# Mutating a minibinder against phospholipid N-methyltransferase

Our target is a phospholipid N-methyltransferase from Xanthomonadales.

Target sequence: MFFRQWLRRPLSIAAISPSSRFLARRIIEALPAGTRRVIELGPGTGAFTRAMLEHGIAGNDLLALEYNPELQSYLREQLPSIRVVLGDARDLPGNPEVRRFLDEGAVHAIVSGLGLLAMDRETQQAILAGAFELMGEDGAFVQFTYGPKVPVHPDVMAELGLQGERSGFTLRNLPPASVYVLRKRGKAA

Starting binder: MPRERKLALILLYRMAIQLRAAFEHYFSEERAREYRRLFRRHAEIVAEALGFDPEDRAELEEIRALL

Every structure and binding outcome we discuss is a computer prediction, and none has been measured.

## M1G

We begin at the binder's N-terminus, where Met1 has no lasting contact with the target, and replace it with glycine. The predicted interaction gains a great deal of strength over the starting design, so this mutant becomes our baseline.

Gly1 makes no lasting contact either, but the binder settles into a different position. Its Met15 and Tyr35 now meet the target's Pro175, and its Phe27 meets the target's Gly147. The gain may come from this repositioning, though the contacts don't tell us why glycine brings it about.

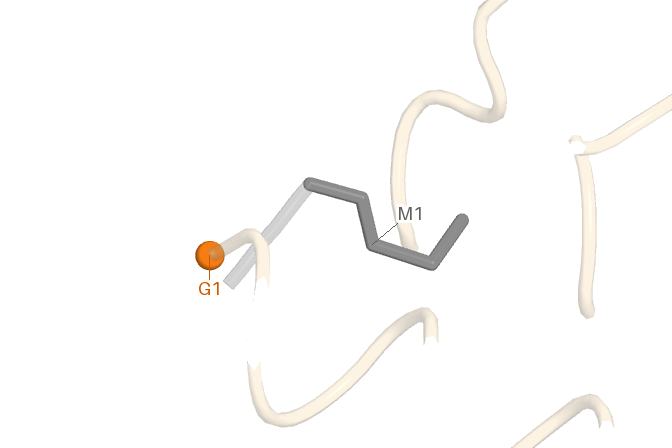
M1G, with the old binder overlaid on the new pose, the old side chain gray and the new residue orange; target residues, blue in these close-ups, are too distant to appear here. Only one of the repeated predictions is pictured each time, with dashes for its possible hydrogen bonds; a bond that most other predictions lack is treated as absent in the text.

## Q18H

Gln18, in the binder's first helix, rests against the target's Gly115 and Tyr146. We put histidine there. The mutant is predicted to be a much weaker binder than the baseline.

His18 keeps both neighbors, reaches the target's Phe144 and hydrogen-bonds to the Gly115 backbone. But the binder's Met15 and Leu19 both lose the target's Tyr146, and Met15 loses Pro175 too. Perhaps the rigid ring fits at the expense of the packing around it.

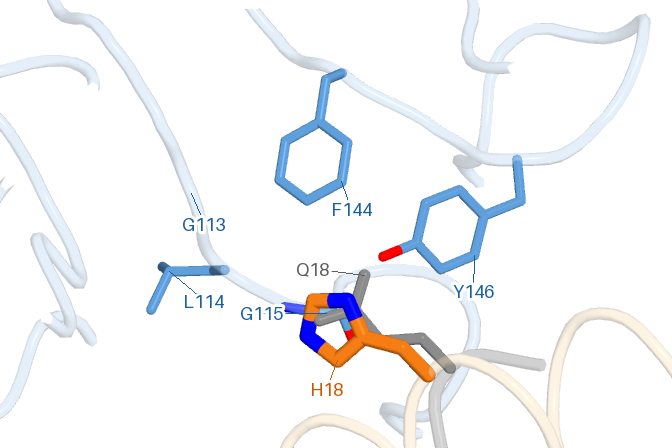
Q18H with the target's Gly115, Phe144 and Tyr146.

## R3K

Near the start of that helix, Arg3 forms a salt bridge with the target's Glu77, hydrogen-bonds to Ser73 and lies against Tyr74. We swap in lysine. The calculation suggests far poorer binding.

Lys3 holds on to the salt bridge alone, and the binder's Leu38 also loses the target's Pro175. Charge is apparently only part of the job: arginine's broad, flat guanidinium group can cover an aromatic ring in a way that lysine's small tip cannot.

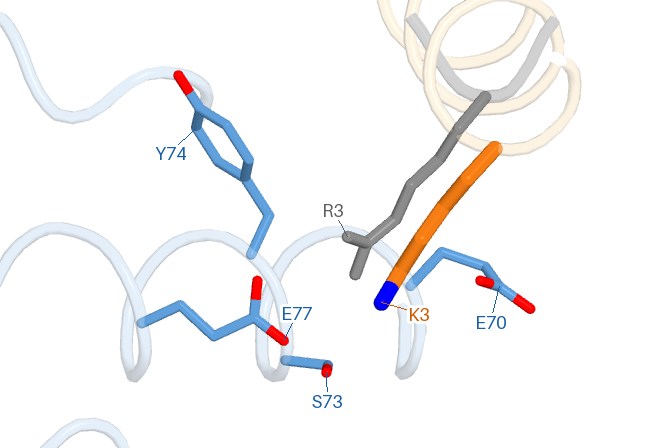
R3K with the target's Ser73, Tyr74 and Glu77.

## Y35K

In the binder's second helix, Tyr35 sits against the target's Pro175 and Pro176. After a change to lysine, the binder is expected to lose affinity relative to the baseline.

Lys35 only grazes the two prolines. Aromatic rings stack well against proline, and a flexible, charged chain is probably a poor substitute.

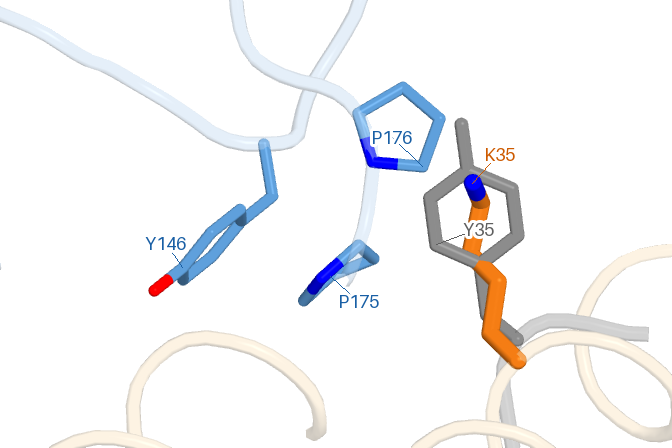
Y35K with the target's Tyr146, Pro175 and Pro176.

## L11M

Back in the first helix, Leu11 touches the target's Gly44 and Leu71. Grafting methionine into this position improves the binder's modelled grip, and we carry it forward in a baseline that is now M1G/L11M.

Met11 keeps those contacts and adds the target's Pro18 and Thr45, while the binder's Ile10 picks up the target's Leu71. The longer, unbranched chain likely fills this hollow more completely. The gain comes even though the binder's Arg3 loses its hydrogen bond to the target's Ser73.

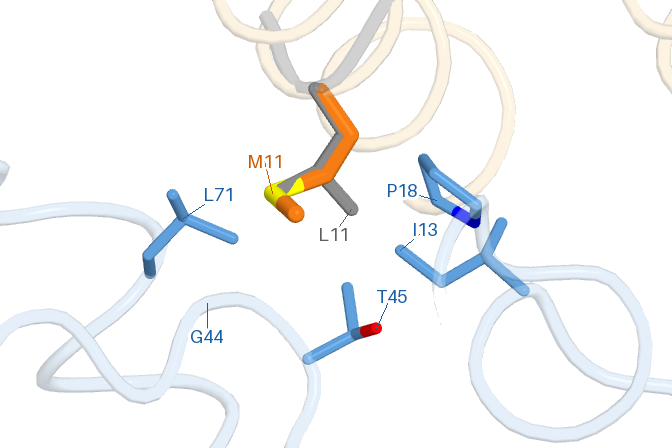
L11M with the target's Pro18, Gly44, Thr45 and Leu71.

## Q18H again

With Met11 in place, the binder's Gln18 still rests on the target's Gly115 and Tyr146, and again it becomes histidine. In the prediction, this makes for a worse binder, though the drop is less severe than before.

Once more His18 gains the target's Phe144 and a hydrogen bond to the Gly115 backbone, and once more the binder's Met15 loses the target's Tyr146. The repeat supports the idea that the ring disturbs its neighbors. Notice that an extra hydrogen bond need not mean a better design.

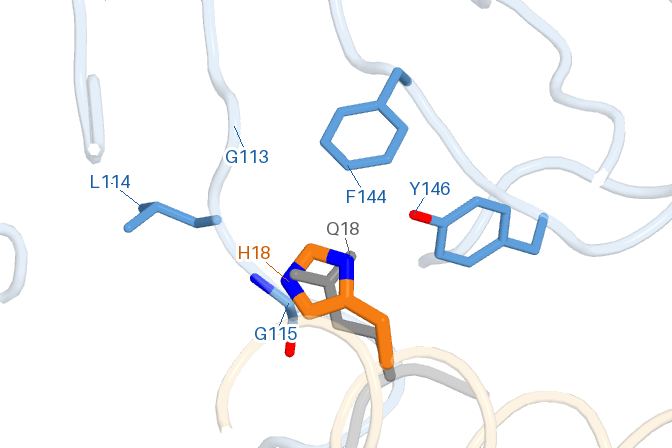
Q18H in the Met11 binder, with the target's Gly115, Phe144 and Tyr146.

## M15Q

Now take Met15 itself, which lies among the target's Pro18, Tyr146 and Pro175, and make it glutamine. The computed interaction keeps about the strength of the baseline, and we stay with methionine.

Gln15 gives up the target's Pro175 but still touches Pro18 and Tyr146, and it hydrogen-bonds to Tyr146 and the Leu174 backbone. These polar contacts plausibly offset the lost hydrophobic packing.

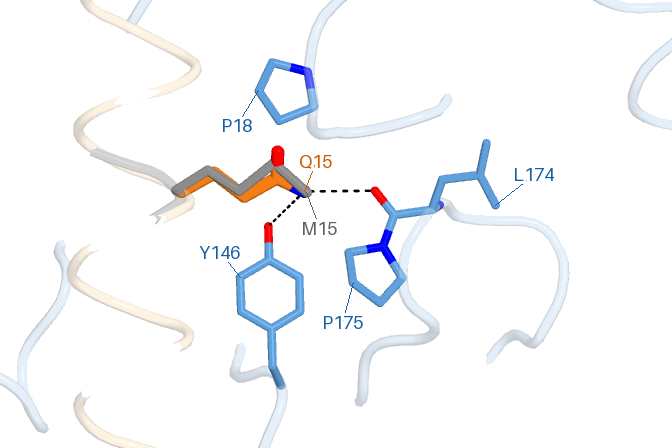
M15Q with the target's Pro18, Tyr146, Leu174 and Pro175.

## K6R

The binder's Lys6, in the first helix, leans on the target's Glu70 and forms a salt bridge with it. With arginine here, the mutant is predicted to be neither stronger nor weaker, so the baseline stands.

Arg6 makes the same contacts. In contrast to position 3, either positive side chain seems to serve, presumably because pairing with the glutamate is the main task.

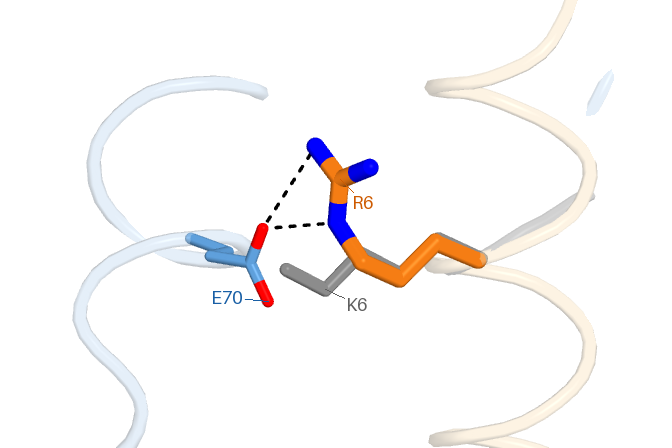
K6R with the target's Glu70.

## P2E

Pro2 opens the binder's first helix and has no persistent partner on the target. Here it becomes glutamate. The model suggests essentially unchanged binding, and proline stays.

Glu2 finds no partner either, which probably explains the tolerance. The binder's Arg3 regains its hydrogen bond to the target's Ser73, with no evident benefit.

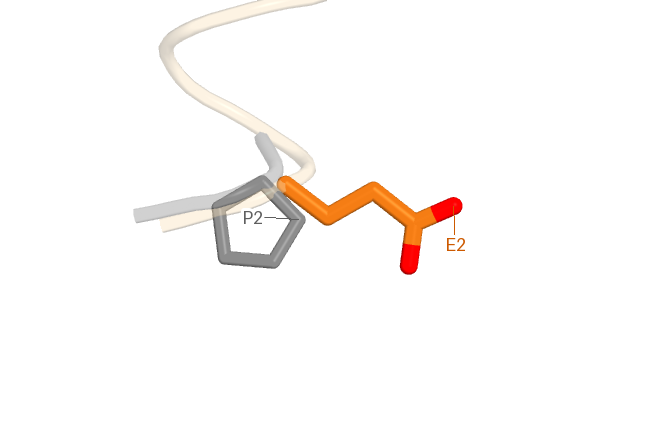
P2E, with no target residue near enough to be drawn.

## R14L

Arg14, midway along the binder's first helix, makes a salt bridge with the target's Glu66. After we substitute leucine, the binder shows a predicted loss in affinity.

The salt bridge is gone, and Leu14 merely brushes the target's Leu71. A shorter, uncharged side chain seems to offer little in return for leaving the glutamate without its partner.

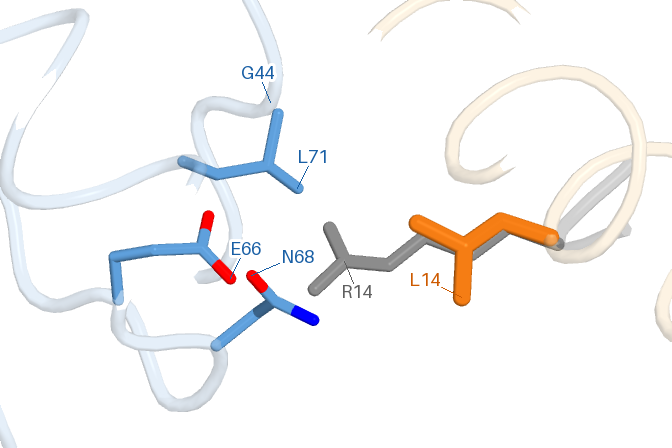
R14L with the target's Glu66, Asn68 and Leu71.

## A21D

Farther along the helix, the binder's Ala21 nestles against the target's Leu117 and Ala118. Introducing aspartate loosens the modelled grip by a large margin.

Asp21 keeps both contacts and even hydrogen-bonds to the Ala118 backbone, but the binder's His25 loses the target's Leu117. The likely problem is pressing a charge against a nonpolar patch, where shedding water costs more than a hydrogen bond repays.

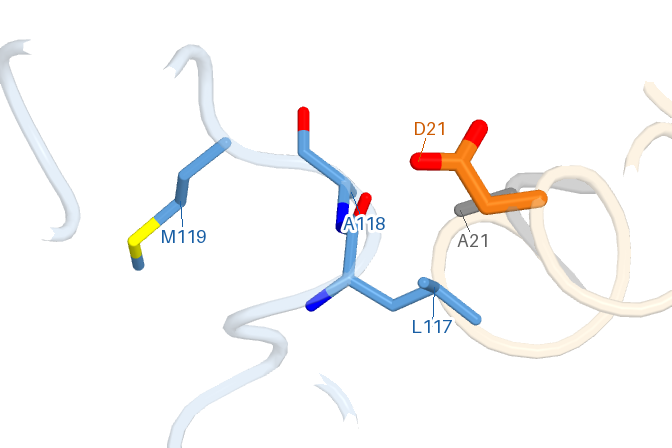
A21D with the target's Leu117, Ala118 and Met119.

## L38F

In the binder's second helix, Leu38 contacts the target's Leu174 and Pro175. Changing it to phenylalanine makes for a roughly unchanged binder in the prediction, and we keep leucine.

Phe38 retains both partners and extends to the target's Pro176. There appears to be room for a larger hydrophobic group, but little reward for it.

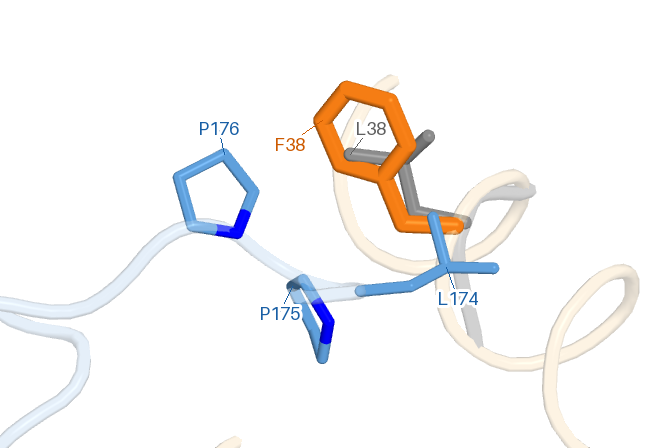
L38F with the target's Leu174, Pro175 and Pro176.

## L50A

Toward the end of the second helix, the binder's Leu50 touches the target's Ile16. We trim it to alanine. The predicted interaction holds at about baseline strength, and the mutation is not carried forward.

Ala50 hardly reaches the target's Ile16, so that contact probably contributes little.

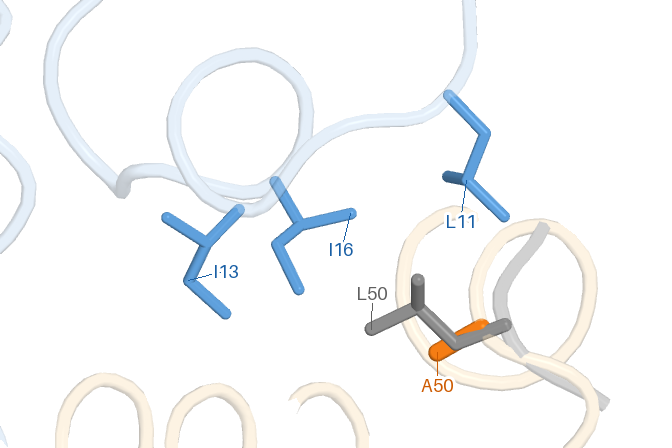
L50A with the target's Leu11, Ile13 and Ile16.

## H42F

His42, also in the binder's second helix, lies against the target's Leu174 and hydrogen-bonds to its backbone. We replace it with phenylalanine. This mutant is computed to be a weaker binder than the baseline.

Phe42 cannot make that hydrogen bond, and it meets the target's Trp6 and Ile16 instead. The binder's Met15 also loses the target's Tyr146 and Pro175. Histidine may be what anchors this helix to the target's loop around Leu174.

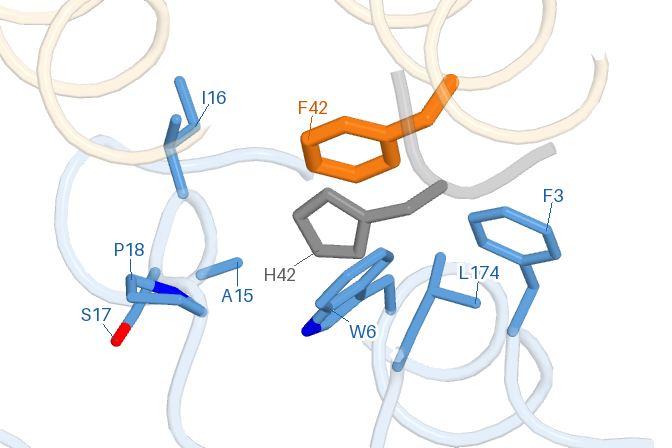
H42F with the target's Trp6, Ile16 and Leu174.

## H42A

Starting again from His42, with its packing and hydrogen bond to the target's Leu174, we try alanine. The calculation suggests poorer binding.

Ala42 has no lasting target contact, and the binder moves. Its Met15, Leu19 and Phe27 lose the target's Pro175, Tyr146 and Gly147, respectively. A large and a small replacement both give up the hold on Leu174, which points to histidine's polar ring as the useful feature.

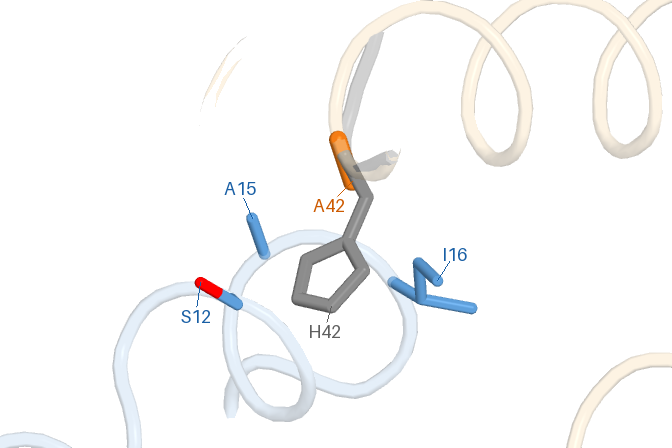
H42A, with the old binder overlaid on the new pose, near the target's Ser12, Ala15 and Ile16.

## What this target wants

The best design is M1G/L11M. It is predicted to bind far better than the start, and its modelled interface is a confident one.

Final binder: GPRERKLALIMLYRMAIQLRAAFEHYFSEERAREYRRLFRRHAEIVAEALGFDPEDRAELEEIRALL

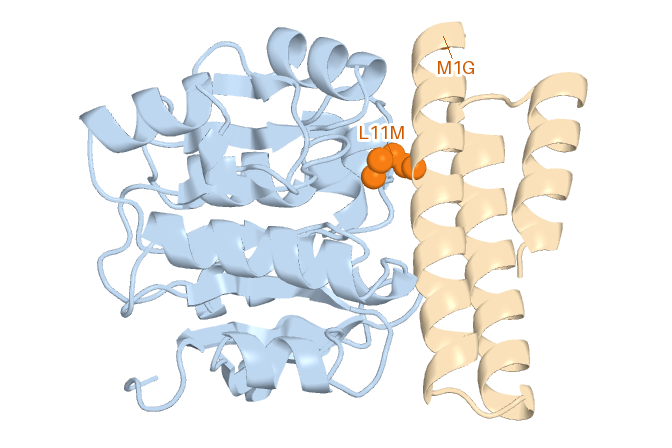
The whole final complex, with the target pale blue, the binder pale orange and the side chains that differ from the start as orange spheres.

The predictions favor a first helix that presents positive charges to the target's Glu77, Glu70 and Glu66. That means arginine at binder position 3, lysine or arginine at 6, and arginine at 14. They also favor methionine over leucine at 11, glutamine over histidine at 18, and a small, nonpolar alanine at 21. At 15, methionine and glutamine do about equally well beside the target's Tyr146.

In the second helix, the favored residues hold the target's loop from Leu174 to Pro176: an aromatic tyrosine at binder position 35, leucine or phenylalanine at 38, and a hydrogen-bonding histidine at 42. Positions 2 and 50 tolerate the changes tried. Glycine is strongly favored over methionine at position 1, apparently through an indirect effect.

What the predictions argue against is putting a charge on the nonpolar patches facing binder positions 21 and 35, removing the salt bridge at 14 or the backbone hydrogen bond at 42, and treating lysine as a stand-in for arginine at 3.